# Reading a Binding Site Through Mutations: A Minibinder Against a Bacterial Immunity Protein

Look first at a tryptophan near the beginning of the target's chain: large, aromatic and within the binder's reach. Around it lie a short strand with open backbone, a greasy patch shared by several helices, and a few charged residues. The target is a contact-dependent growth inhibition system immunity protein from *Hymenobacter*, possibly one domain of it. Such proteins protect bacteria from toxins delivered by touching neighbours.

Every structure and every binding effect described here was computed; nothing was measured at the bench.

Target sequence: MREVGLWPRLIEINYINLHETLNELEGRSFLAEAPTELIRKCIAYKKLPIGDLSVEQLRLLIGQNIGLPYLLPLAINMLAVDPLLEGDFYEGDLLMSVLRVDKDYWKEDIRNKKAVKAILELHKFRLQNEGIRELWQAIKVFEVA

Starting binder, 63 residues: MKNFRAYLERLPTITKEELEELLEEYGEIYVINLPDGYVLMYQTPDGTLKVYKLPKPEEEEEQ

Modelled complex:
């Protein structure tokens, strides 16, 4: 963790260049010979500048545990404004992908985990009233872990 | 919201003075460091989540 310049209490999560692709940040994928539609989408999306990834593209990549150090800060910031952002499937499907990120990852990324907890608390009534039941269950599991 | 770039364009901007007031009140604030600015996110004691952008000084200030 680094402090930012003249503001020692600004705790930098990541330096992120929105023009870079996941291929540039993490190297090329071995999925070049992938047979499935899901894998083809992952290969294609890893070639896009990360700042240009849509909600659905973020949902899919995060759900596959791809690019988490670069994509989670972006998704979390967007979810702070609207936790029920919808990709292609249902309101809250991006948040669902974030909540399903492996527990071991969160042990190494405490700052982003705290940010997710803050989002869940801020929007708790909306999530309870408008979120699908599976989302509420995922929230409970995330908070205990 | 289309993507993070569109999200970033809509964020309110704070001034340096406003940021210093926030740091006195809330302690640590977590940021994404971008080439041309910062995105700051923090939670107030009442649970409200605040998100702002703070532009970086232009190149002439770094010289």
């Amino acid at each position: 963790m680094r402090e930012v310049g003249l503001w020692p209490r600004l705790i930098e999560i990541n330096y992120i260049n929105l023009h870079e692709t996941l291929n540039e940040l993490e190297g090329r994928s071995f999925l070049a010979e992938a047979p499935t539609e899901l894998i083809r989408k992952c290969i294609a999306y890893k070639k896009l500048p990360i700042g240009d990834l849509s909600v659905e593209q973020l949902r899919l990549l995060i759900g596959q545990n791809i690019g988490l150090p670069y994509l989670l800060p972006l998704a979390i910031n967007m979810l702070a404004v609207d936790p029920l952002l919808e990709g292609d499937f249902y309101e809250g499907d991006l948040l669902m992908s974030v909540l399903r990120v492996d527990k071991d990852y969160w042990k190494e990324d405490i700052r982003n985990k705290k940010a997710v907890k803050a989002i869940l608390e801020l929007h708790k009534f909306r999530l309870q009233n408008e979120g699908i039941r599976e989302l509420w269950q995922a929230i409970k599991v995330f908070e205990v872990a | 919201m289309k993507n993070f770039r569109a999200y970033l364009e809509r964020l309110p901007t704070i001034t340096k003075e406003e940021l210093e007031e926030l740091l006195e009140e809330y302690g640590e604030i977590y940021v994404i460091n971008l080439p041309d600015g910062y995105v700051l996110m923090y939670q107030t004691p009442d649970g409200t989540l605040k998100v702002y952008k703070l532009p970086k000084p232009e190149e002439e200030e770094e010289q």

That tryptophan is the target's Trp7. In the starting model, the binder's Lys16, Leu19, Leu23 and Leu54 touched it. Helix 1 of the binder set Phe4, Arg5 and Tyr7 against the target's Leu18, Asp52, Asn77 and Met78. Strand 1 paired with the target's backbone around Ile11 and Asn14, and Leu49 on strand 3 met Ala80, Ala118, Ile119 and Leu122. Each trial below was compared with the baseline, the best design so far.

## Trial 1: leucine 54 to glutamine

The mutation was leucine 54 to glutamine, on strand 3. Predicted binding hardly moved, and the baseline stayed as it was. Leu54 had rested against the target's Trp7, while Gln54 made no steady contact. The loss of a greasy side chain here apparently mattered little, perhaps because other binder residues also covered Trp7.

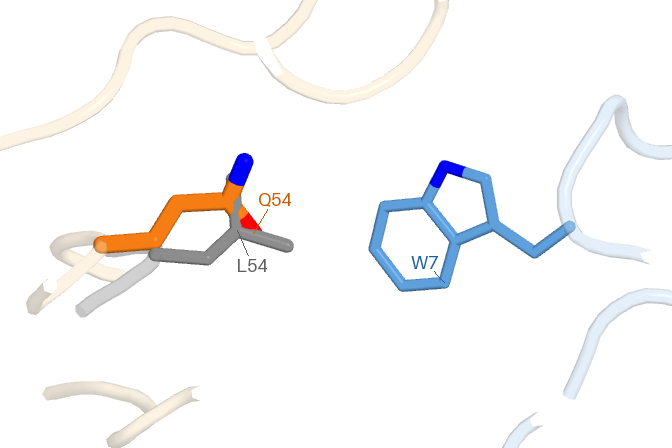
Close-up of leucine 54 to glutamine near Trp7, with the old side chain gray, the new one orange and the target blue. Only one of the repeated predictions is pictured each time, with dashes for its possible hydrogen bonds; only those that persist from model to model count as bonds in the text.

## Trial 2: tyrosine 30 to phenylalanine, isoleucine 32 to leucine

Two strand 1 mutations came together: tyrosine 30 to phenylalanine and isoleucine 32 to leucine. The pair was predicted to improve binding and became the new baseline. Tyr30 had touched the target's Ile11 and Arg111; Phe30 lay against Lys114 and Ala115. Leu32 kept Ile16 but gave up Pro73. Removing a polar hydroxyl at position 30 may have helped, but the two mutations cannot be separated.

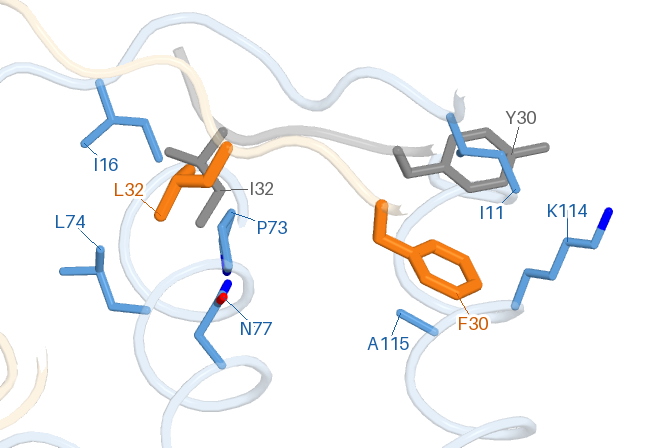
Tyrosine 30 to phenylalanine and isoleucine 32 to leucine, with Ile11, Ile16, Pro73, Leu74, Asn77, Lys114 and Ala115.

## Trial 3: leucine 23 to arginine, asparagine 33 to tyrosine, glutamine 63 to glutamate

This trial combined leucine 23 to arginine on helix 2, asparagine 33 to tyrosine on strand 1, and glutamine 63 to glutamate in the tail. The modelled interaction got weaker, so the baseline was kept. Leu23 had covered the target's Trp7; Arg23 instead hydrogen-bonded to the backbone of Gly5 and touched Leu6. Tyr33 gained a hydrogen bond to Glu12, and residue 63 touched nothing steadily. Losing a nonpolar partner for Trp7 is one plausible cost, though the trio hides which mutation was responsible.

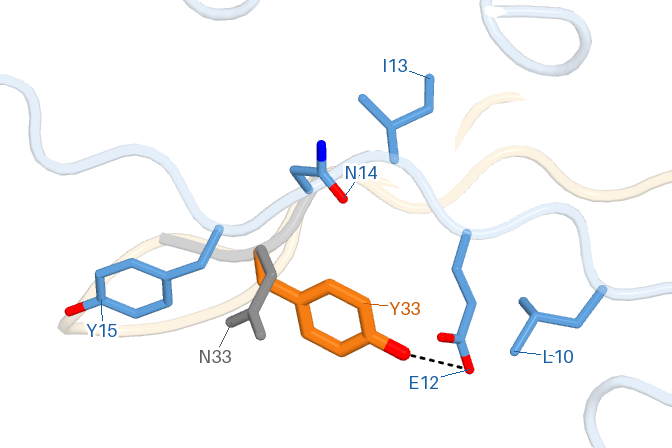
Asparagine 33 to tyrosine, shown with the target's Leu10, Glu12, Ile13, Asn14 and Tyr15.

## Trial 4: asparagine 3 to leucine, glutamate 20 to tryptophan, leucine 49 to isoleucine

Here asparagine 3 became leucine near the start of the chain, glutamate 20 became tryptophan on helix 2, and leucine 49 became isoleucine on strand 3. The group was predicted to impair binding severely, and the baseline stood. Yet Leu3 kept the target's Asp52 and added Ser54, Ile49 kept Leu122 and added Ala80 and His123, and position 20 had no steady contact before or after. These contacts do not explain so large a drop.

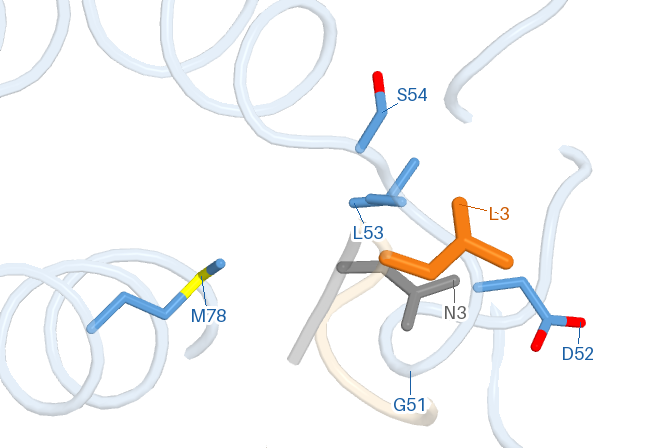
Asparagine 3 to leucine beside the target's Gly51, Asp52, Leu53, Ser54 and Met78.

## Trial 5: tyrosine 7 to phenylalanine

One mutation was made on helix 1: tyrosine 7 to phenylalanine. It was predicted to improve binding, and phenylalanine 7 joined the baseline. Tyr7 had hydrogen-bonded to the backbone of the target's Asn77 while resting on Asn77, Met78 and Val81. Phe7 lost the hydrogen bond but kept all three neighbours. A likely reading is that the ring mattered more than the hydroxyl, which may be costly to bury beside nonpolar Met78 and Val81.

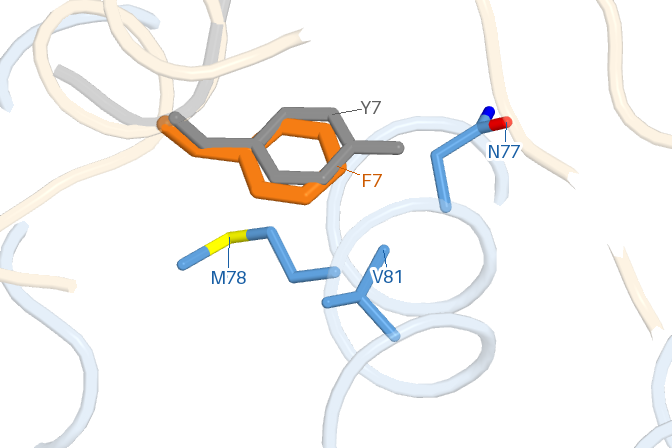
Tyrosine 7 to phenylalanine, with the target's Asn77, Met78 and Val81.

## Trial 6: asparagine 3 to isoleucine, phenylalanine 4 to tyrosine, glutamate 28 to aspartate

The three mutations were asparagine 3 to isoleucine, phenylalanine 4 to tyrosine on helix 1, and glutamate 28 to aspartate in the loop before strand 1. Together they were predicted to weaken binding by a wide margin; the baseline did not change. Ile3 left the target's Asp52 for Ser54 and Met78. Tyr4 kept its old neighbours and even gained a hydrogen bond to Asn77. Asp28, however, lost both Ile11 and the salt bridge with Lys114. Its shorter side chain may not have reached, but the blame remains shared.

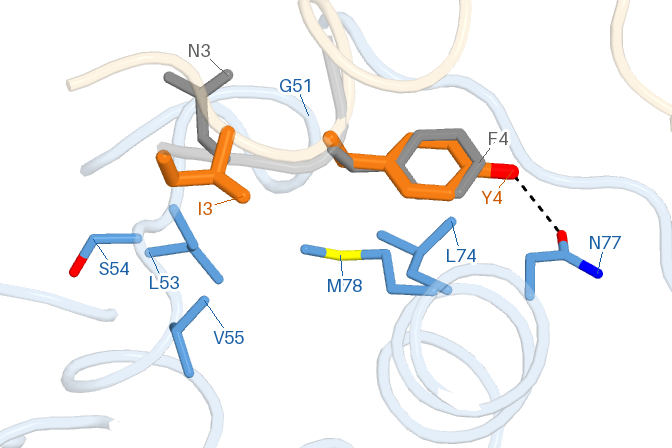
Asparagine 3 to isoleucine and phenylalanine 4 to tyrosine, with Gly51, Leu53, Ser54, Val55, Leu74, Asn77 and Met78.

## Trial 7: glycine 47 to alanine

Glycine 47 to alanine was tested alone on strand 3. The predicted binding was essentially unchanged, so glycine stayed in the baseline. Both residues only grazed the target's Leu122. One added methyl group at the fringe of the interface probably had little to act on.

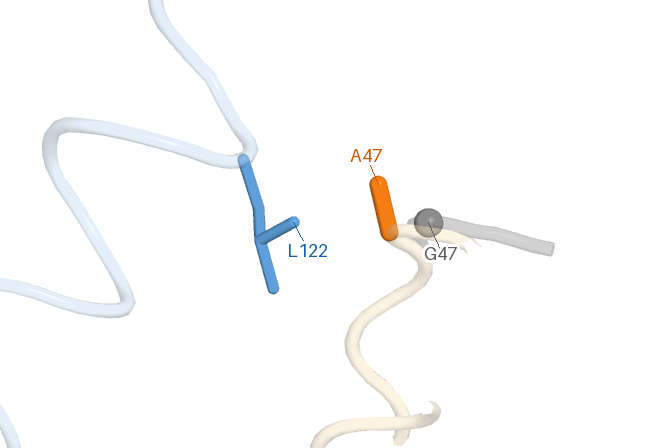
Glycine 47 to alanine, with the target's Leu122.

## Trial 8: phenylalanine 4 to leucine, isoleucine 29 to phenylalanine, leucine 32 to phenylalanine

Phenylalanine 4 to leucine on helix 1 was combined with isoleucine 29 to phenylalanine and leucine 32 to phenylalanine on strand 1. The modelled interaction became much weaker, and the baseline was retained. Before, Phe4 had touched the target's Leu18, Leu74 and Met78, Ile29 had paired with the backbones of Arg9 and Ile11, and Leu32 had met Ile16. Afterwards the binder could not be placed reliably, so no new contacts can be compared. The two larger aromatics on strand 1 may have been too bulky, but that is only a guess.

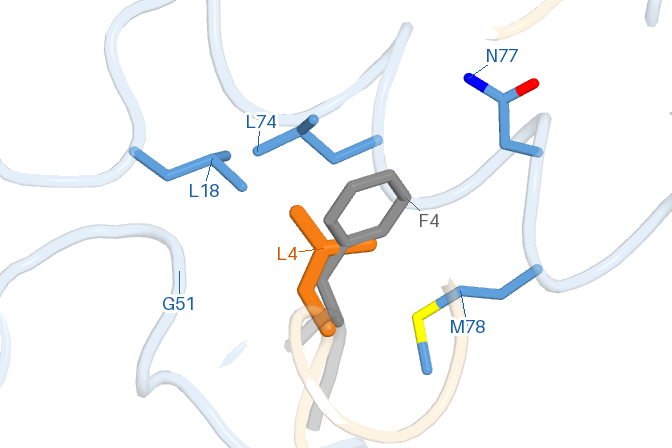
Phenylalanine 4 to leucine near the target's Leu18, Gly51, Leu74, Asn77 and Met78.

## Trial 9: phenylalanine 7 to valine, isoleucine 29 to valine

Two positions were changed to valine: phenylalanine 7 on helix 1 and isoleucine 29 on strand 1. The pair was predicted to impair binding, leaving the baseline in place. Phe7 had covered the target's Asn77, Met78 and Val81; Val7 held only Met78. Val29 kept its backbone pairing with Ile11, lost that with Arg9 and touched Leu10. The smaller side chain at position 7 probably left surface uncovered, though this trial alone cannot isolate it.

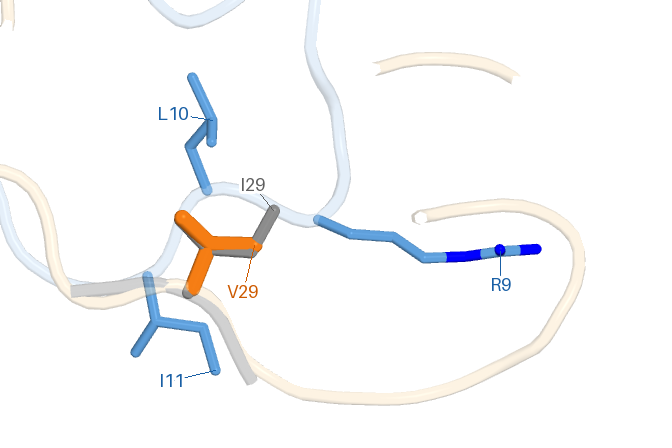
Isoleucine 29 to valine, with the target's Arg9, Leu10 and Ile11.

## Trial 10: leucine 49 to glutamate, leucine 54 to threonine

On strand 3, leucine 49 became glutamate and leucine 54 became threonine. Binding was predicted to suffer, and the baseline was not replaced. Leu49 had sat against the target's Ala80, Ile119 and Leu122; Glu49 kept only Leu122. Thr54 lost Trp7, as Gln54 had in trial 1 at almost no predicted cost. Suspicion therefore falls more on position 49, where a negative charge suits nonpolar neighbours poorly.

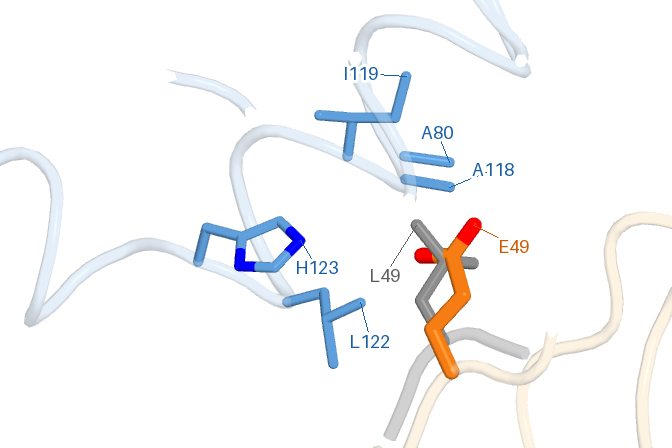
Leucine 49 to glutamate, with Ala80, Ala118, Ile119, Leu122 and His123.

## Trial 11: glutamine 43 to isoleucine, leucine 49 to isoleucine, tyrosine 52 to valine

This set comprised glutamine 43 to isoleucine on strand 2, with leucine 49 to isoleucine and tyrosine 52 to valine on strand 3. The modelled interaction got stronger, and all three mutations entered the baseline. Position 43 touched the target's Leu122 before and after, position 49 kept Ala80, Ile119 and Leu122, and position 52 had no steady contact either way. A nonpolar residue at 43 should suit Leu122 better than a polar one, but the gain cannot be assigned to any single mutation.

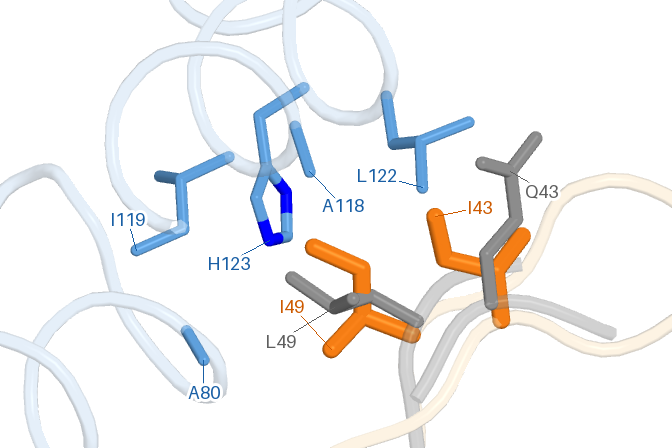
Glutamine 43 to isoleucine and leucine 49 to isoleucine, with Ala80, Ala118, Ile119, Leu122 and His123.

## Trial 12: glycine 37 to leucine

Glycine 37 to leucine was a lone mutation on strand 2. It left predicted binding about level, and the baseline kept its glycine. Neither residue made steady contact with the target, so the added greasy bulk had no partner there.

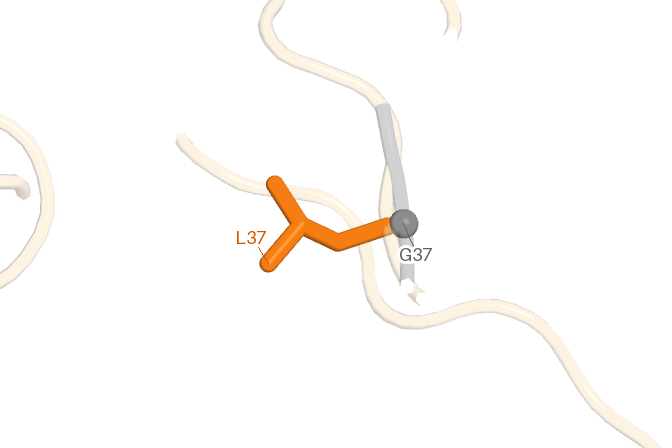
Glycine 37 to leucine, with no target residue close enough to be drawn.

## Trial 13: proline 45 to phenylalanine

Proline 45 to phenylalanine was placed in a loop. The prediction barely shifted, and the baseline carried on unaltered. Position 45 made no steady target contact in either form. Elsewhere, the backbone of the binder's Tyr26 gained a hydrogen bond to the target's Arg9, without a noticeable benefit. An aromatic ring offers little to an interface it does not reach.

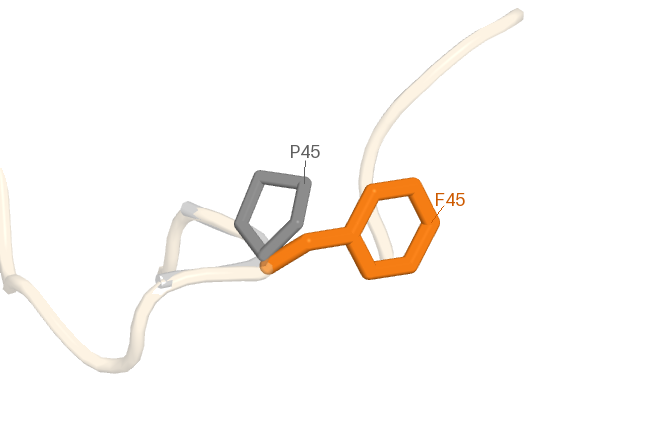
Proline 45 to phenylalanine, with no target residue close enough to be drawn.

## Trial 14: glutamate 24 to leucine, glutamate 28 to methionine, valine 51 to alanine

Glutamate 24 to leucine on helix 2, glutamate 28 to methionine in the loop and valine 51 to alanine on strand 3 were made together. The modelled interaction was far weaker, so none was kept. Glu28 had touched the target's Ile11 and formed a salt bridge with Lys114; Met28 had neither, only a backbone pairing with Leu10. Ala51 merely skimmed Val81, and the unmutated Leu23 lost Trp7 and Leu10. Losing the charge pair with Lys114 is a plausible contributor, not a proven one.

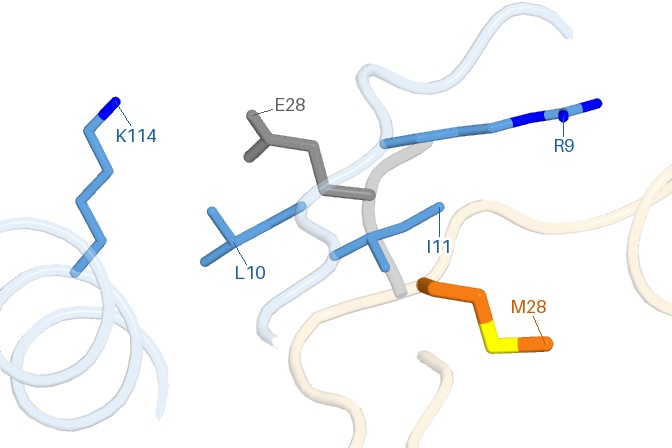
Glutamate 28 to methionine, with the target's Arg9, Leu10, Ile11 and Lys114.

## Trial 15: valine 31 to isoleucine

Valine 31 to isoleucine was made alone, on strand 1. Predicted binding came out about equal, and valine remained in the baseline. The backbone pairing with the target's Ile11 and Ile13 persisted, as did contact with Glu12, while contact with Leu10 was lost. Both side chains are nonpolar and similar in size, which fits the small effect.

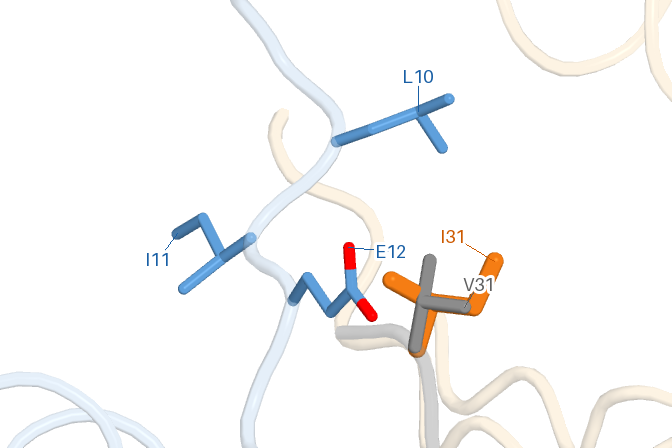
Valine 31 to isoleucine, with the target's Leu10, Ile11 and Glu12.

## Trial 16: valine 31 to isoleucine, glutamate 61 to alanine

Valine 31 to isoleucine appeared again, now with glutamate 61 to alanine in the tail. There was no meaningful predicted change, and the baseline held. This time Ile31 kept Leu10 and lost Glu12, with the backbone pairing intact. Position 61 touched nothing steadily before or after, so removing its charge had no visible consequence at the interface.

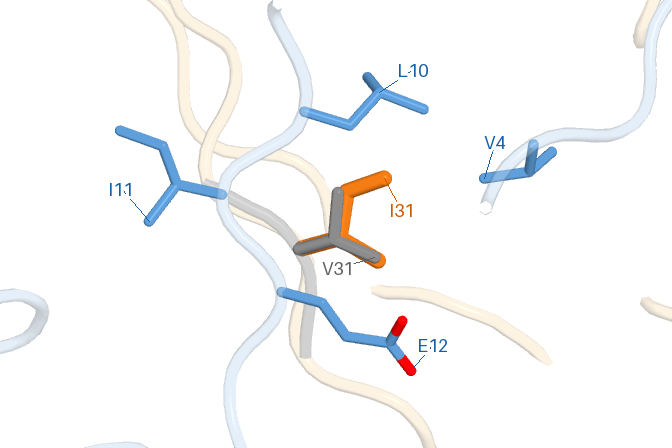
Valine 31 to isoleucine, with the target's Val4, Leu10, Ile11 and Glu12.

## Trial 17: isoleucine 29 to valine

Isoleucine 29 to valine was tried by itself on strand 1. Binding was predicted to stay much the same, and isoleucine stayed. Val29 kept the backbone pairing with the target's Arg9 and Ile11 and the contact with Leu10. The small trim was evidently tolerated. That adds suspicion to valine 7 in trial 9, although the baseline had changed since then.

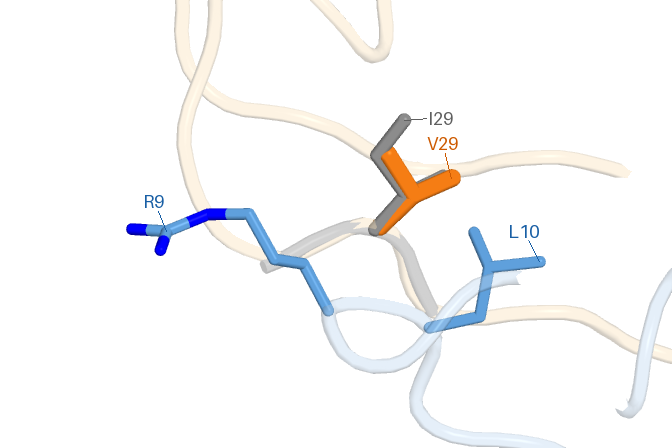
Isoleucine 29 to valine, with the target's Arg9 and Leu10.

## Trial 18: lysine 2 to serine, isoleucine 29 to valine

Isoleucine 29 to valine returned alongside lysine 2 to serine, near the start of the chain. Predicted binding was again nearly flat, and the baseline was untouched. Residue 2 only brushed the target's Leu53, Ser54 and Val55 in either form, and position 29 kept all its contacts. Lysine's charge seems to have been doing little here.

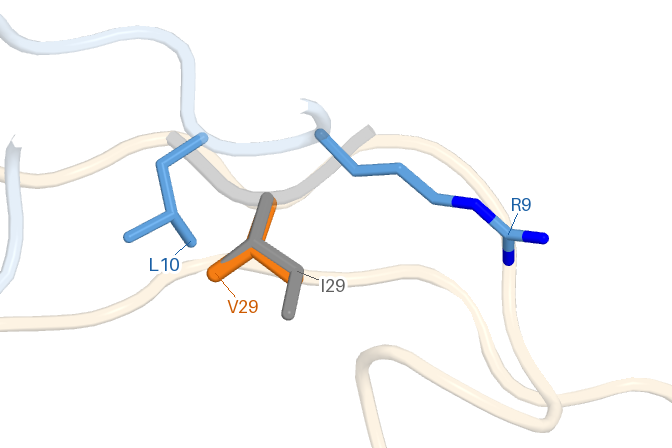
Isoleucine 29 to valine, with the target's Arg9 and Leu10.

## Trial 19: lysine 2 to glutamate, asparagine 3 to phenylalanine, glutamate 28 to leucine

The mutations were lysine 2 to glutamate, asparagine 3 to phenylalanine and glutamate 28 to leucine. Together they were predicted to impair binding, and the baseline was kept. Glu2 gained backbone pairing with the target's Val55, and Phe3 added Leu53 and Ser54 to Asp52. Leu28, though, lost Ile11 and the Lys114 salt bridge, while Ile29 lost Arg9 and Leu10. An uncharged residue cannot replace that salt bridge, which may explain part of the decline.

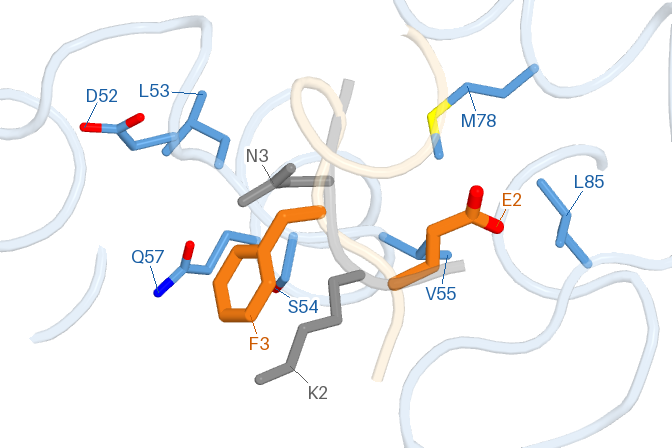
Lysine 2 to glutamate and asparagine 3 to phenylalanine, with Asp52, Leu53, Ser54, Val55, Gln57, Met78 and Leu85.

## The final design

The best design overall was the baseline set in trial 11. It carries phenylalanine 7, phenylalanine 30, leucine 32, isoleucine 43, isoleucine 49 and valine 52, and its predicted binding is far better than the starting design's.

Final binder: MKNFRAFLERLPTITKEELEELLEEYGEIFVLNLPDGYVLMYITPDGTIKVVKLPKPEEEEEQ

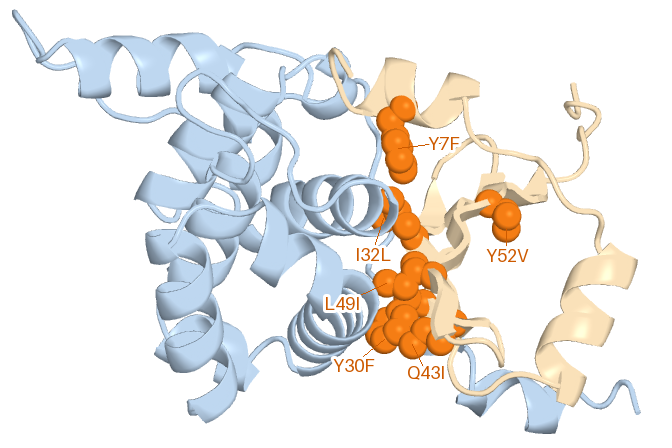
The whole final complex, target pale blue and binder pale orange, with side chains that differ from the start as orange spheres.

## What this target wants from a binder

The predictions favor an aromatic, hydroxyl-free side chain at position 7, against the target's Asn77, Met78 and Val81. This is the clearest lesson, because tyrosine to phenylalanine was tested alone. Phenylalanine 4 is worth keeping beside Leu18, Leu74 and Met78, though its replacements were only tried in groups.

Strand 1 should preserve its backbone pairing with the target's residues 9 to 16. Valine and isoleucine are both acceptable at 29 and 31. Phenylalanine 30 and leucine 32 are favored as a pair.

Around Ala80, Ile119 and Leu122, the predictions favor nonpolar residues at 43 and 49. Glutamate at 49 is best avoided, with some doubt because it was paired with another mutation. Leucine 23 looks valuable against Trp7, whereas position 54 tolerated losing its contact there.

Charge belongs in specific places. Glutamate 28 faces Lys114, and aspartate, methionine and leucine there all appeared in weakened groups. Arginine 5 pairs with Asp52 but was never varied. Asparagine 3 is a cautious choice to keep, since leucine, isoleucine and phenylalanine all came in losing combinations.

Finally, changes at positions 37, 45 and 47, at or beyond the edge of the interface, brought little predicted return. Effort is better spent where the binder meets the target, matching greasy with greasy and charge with opposite charge.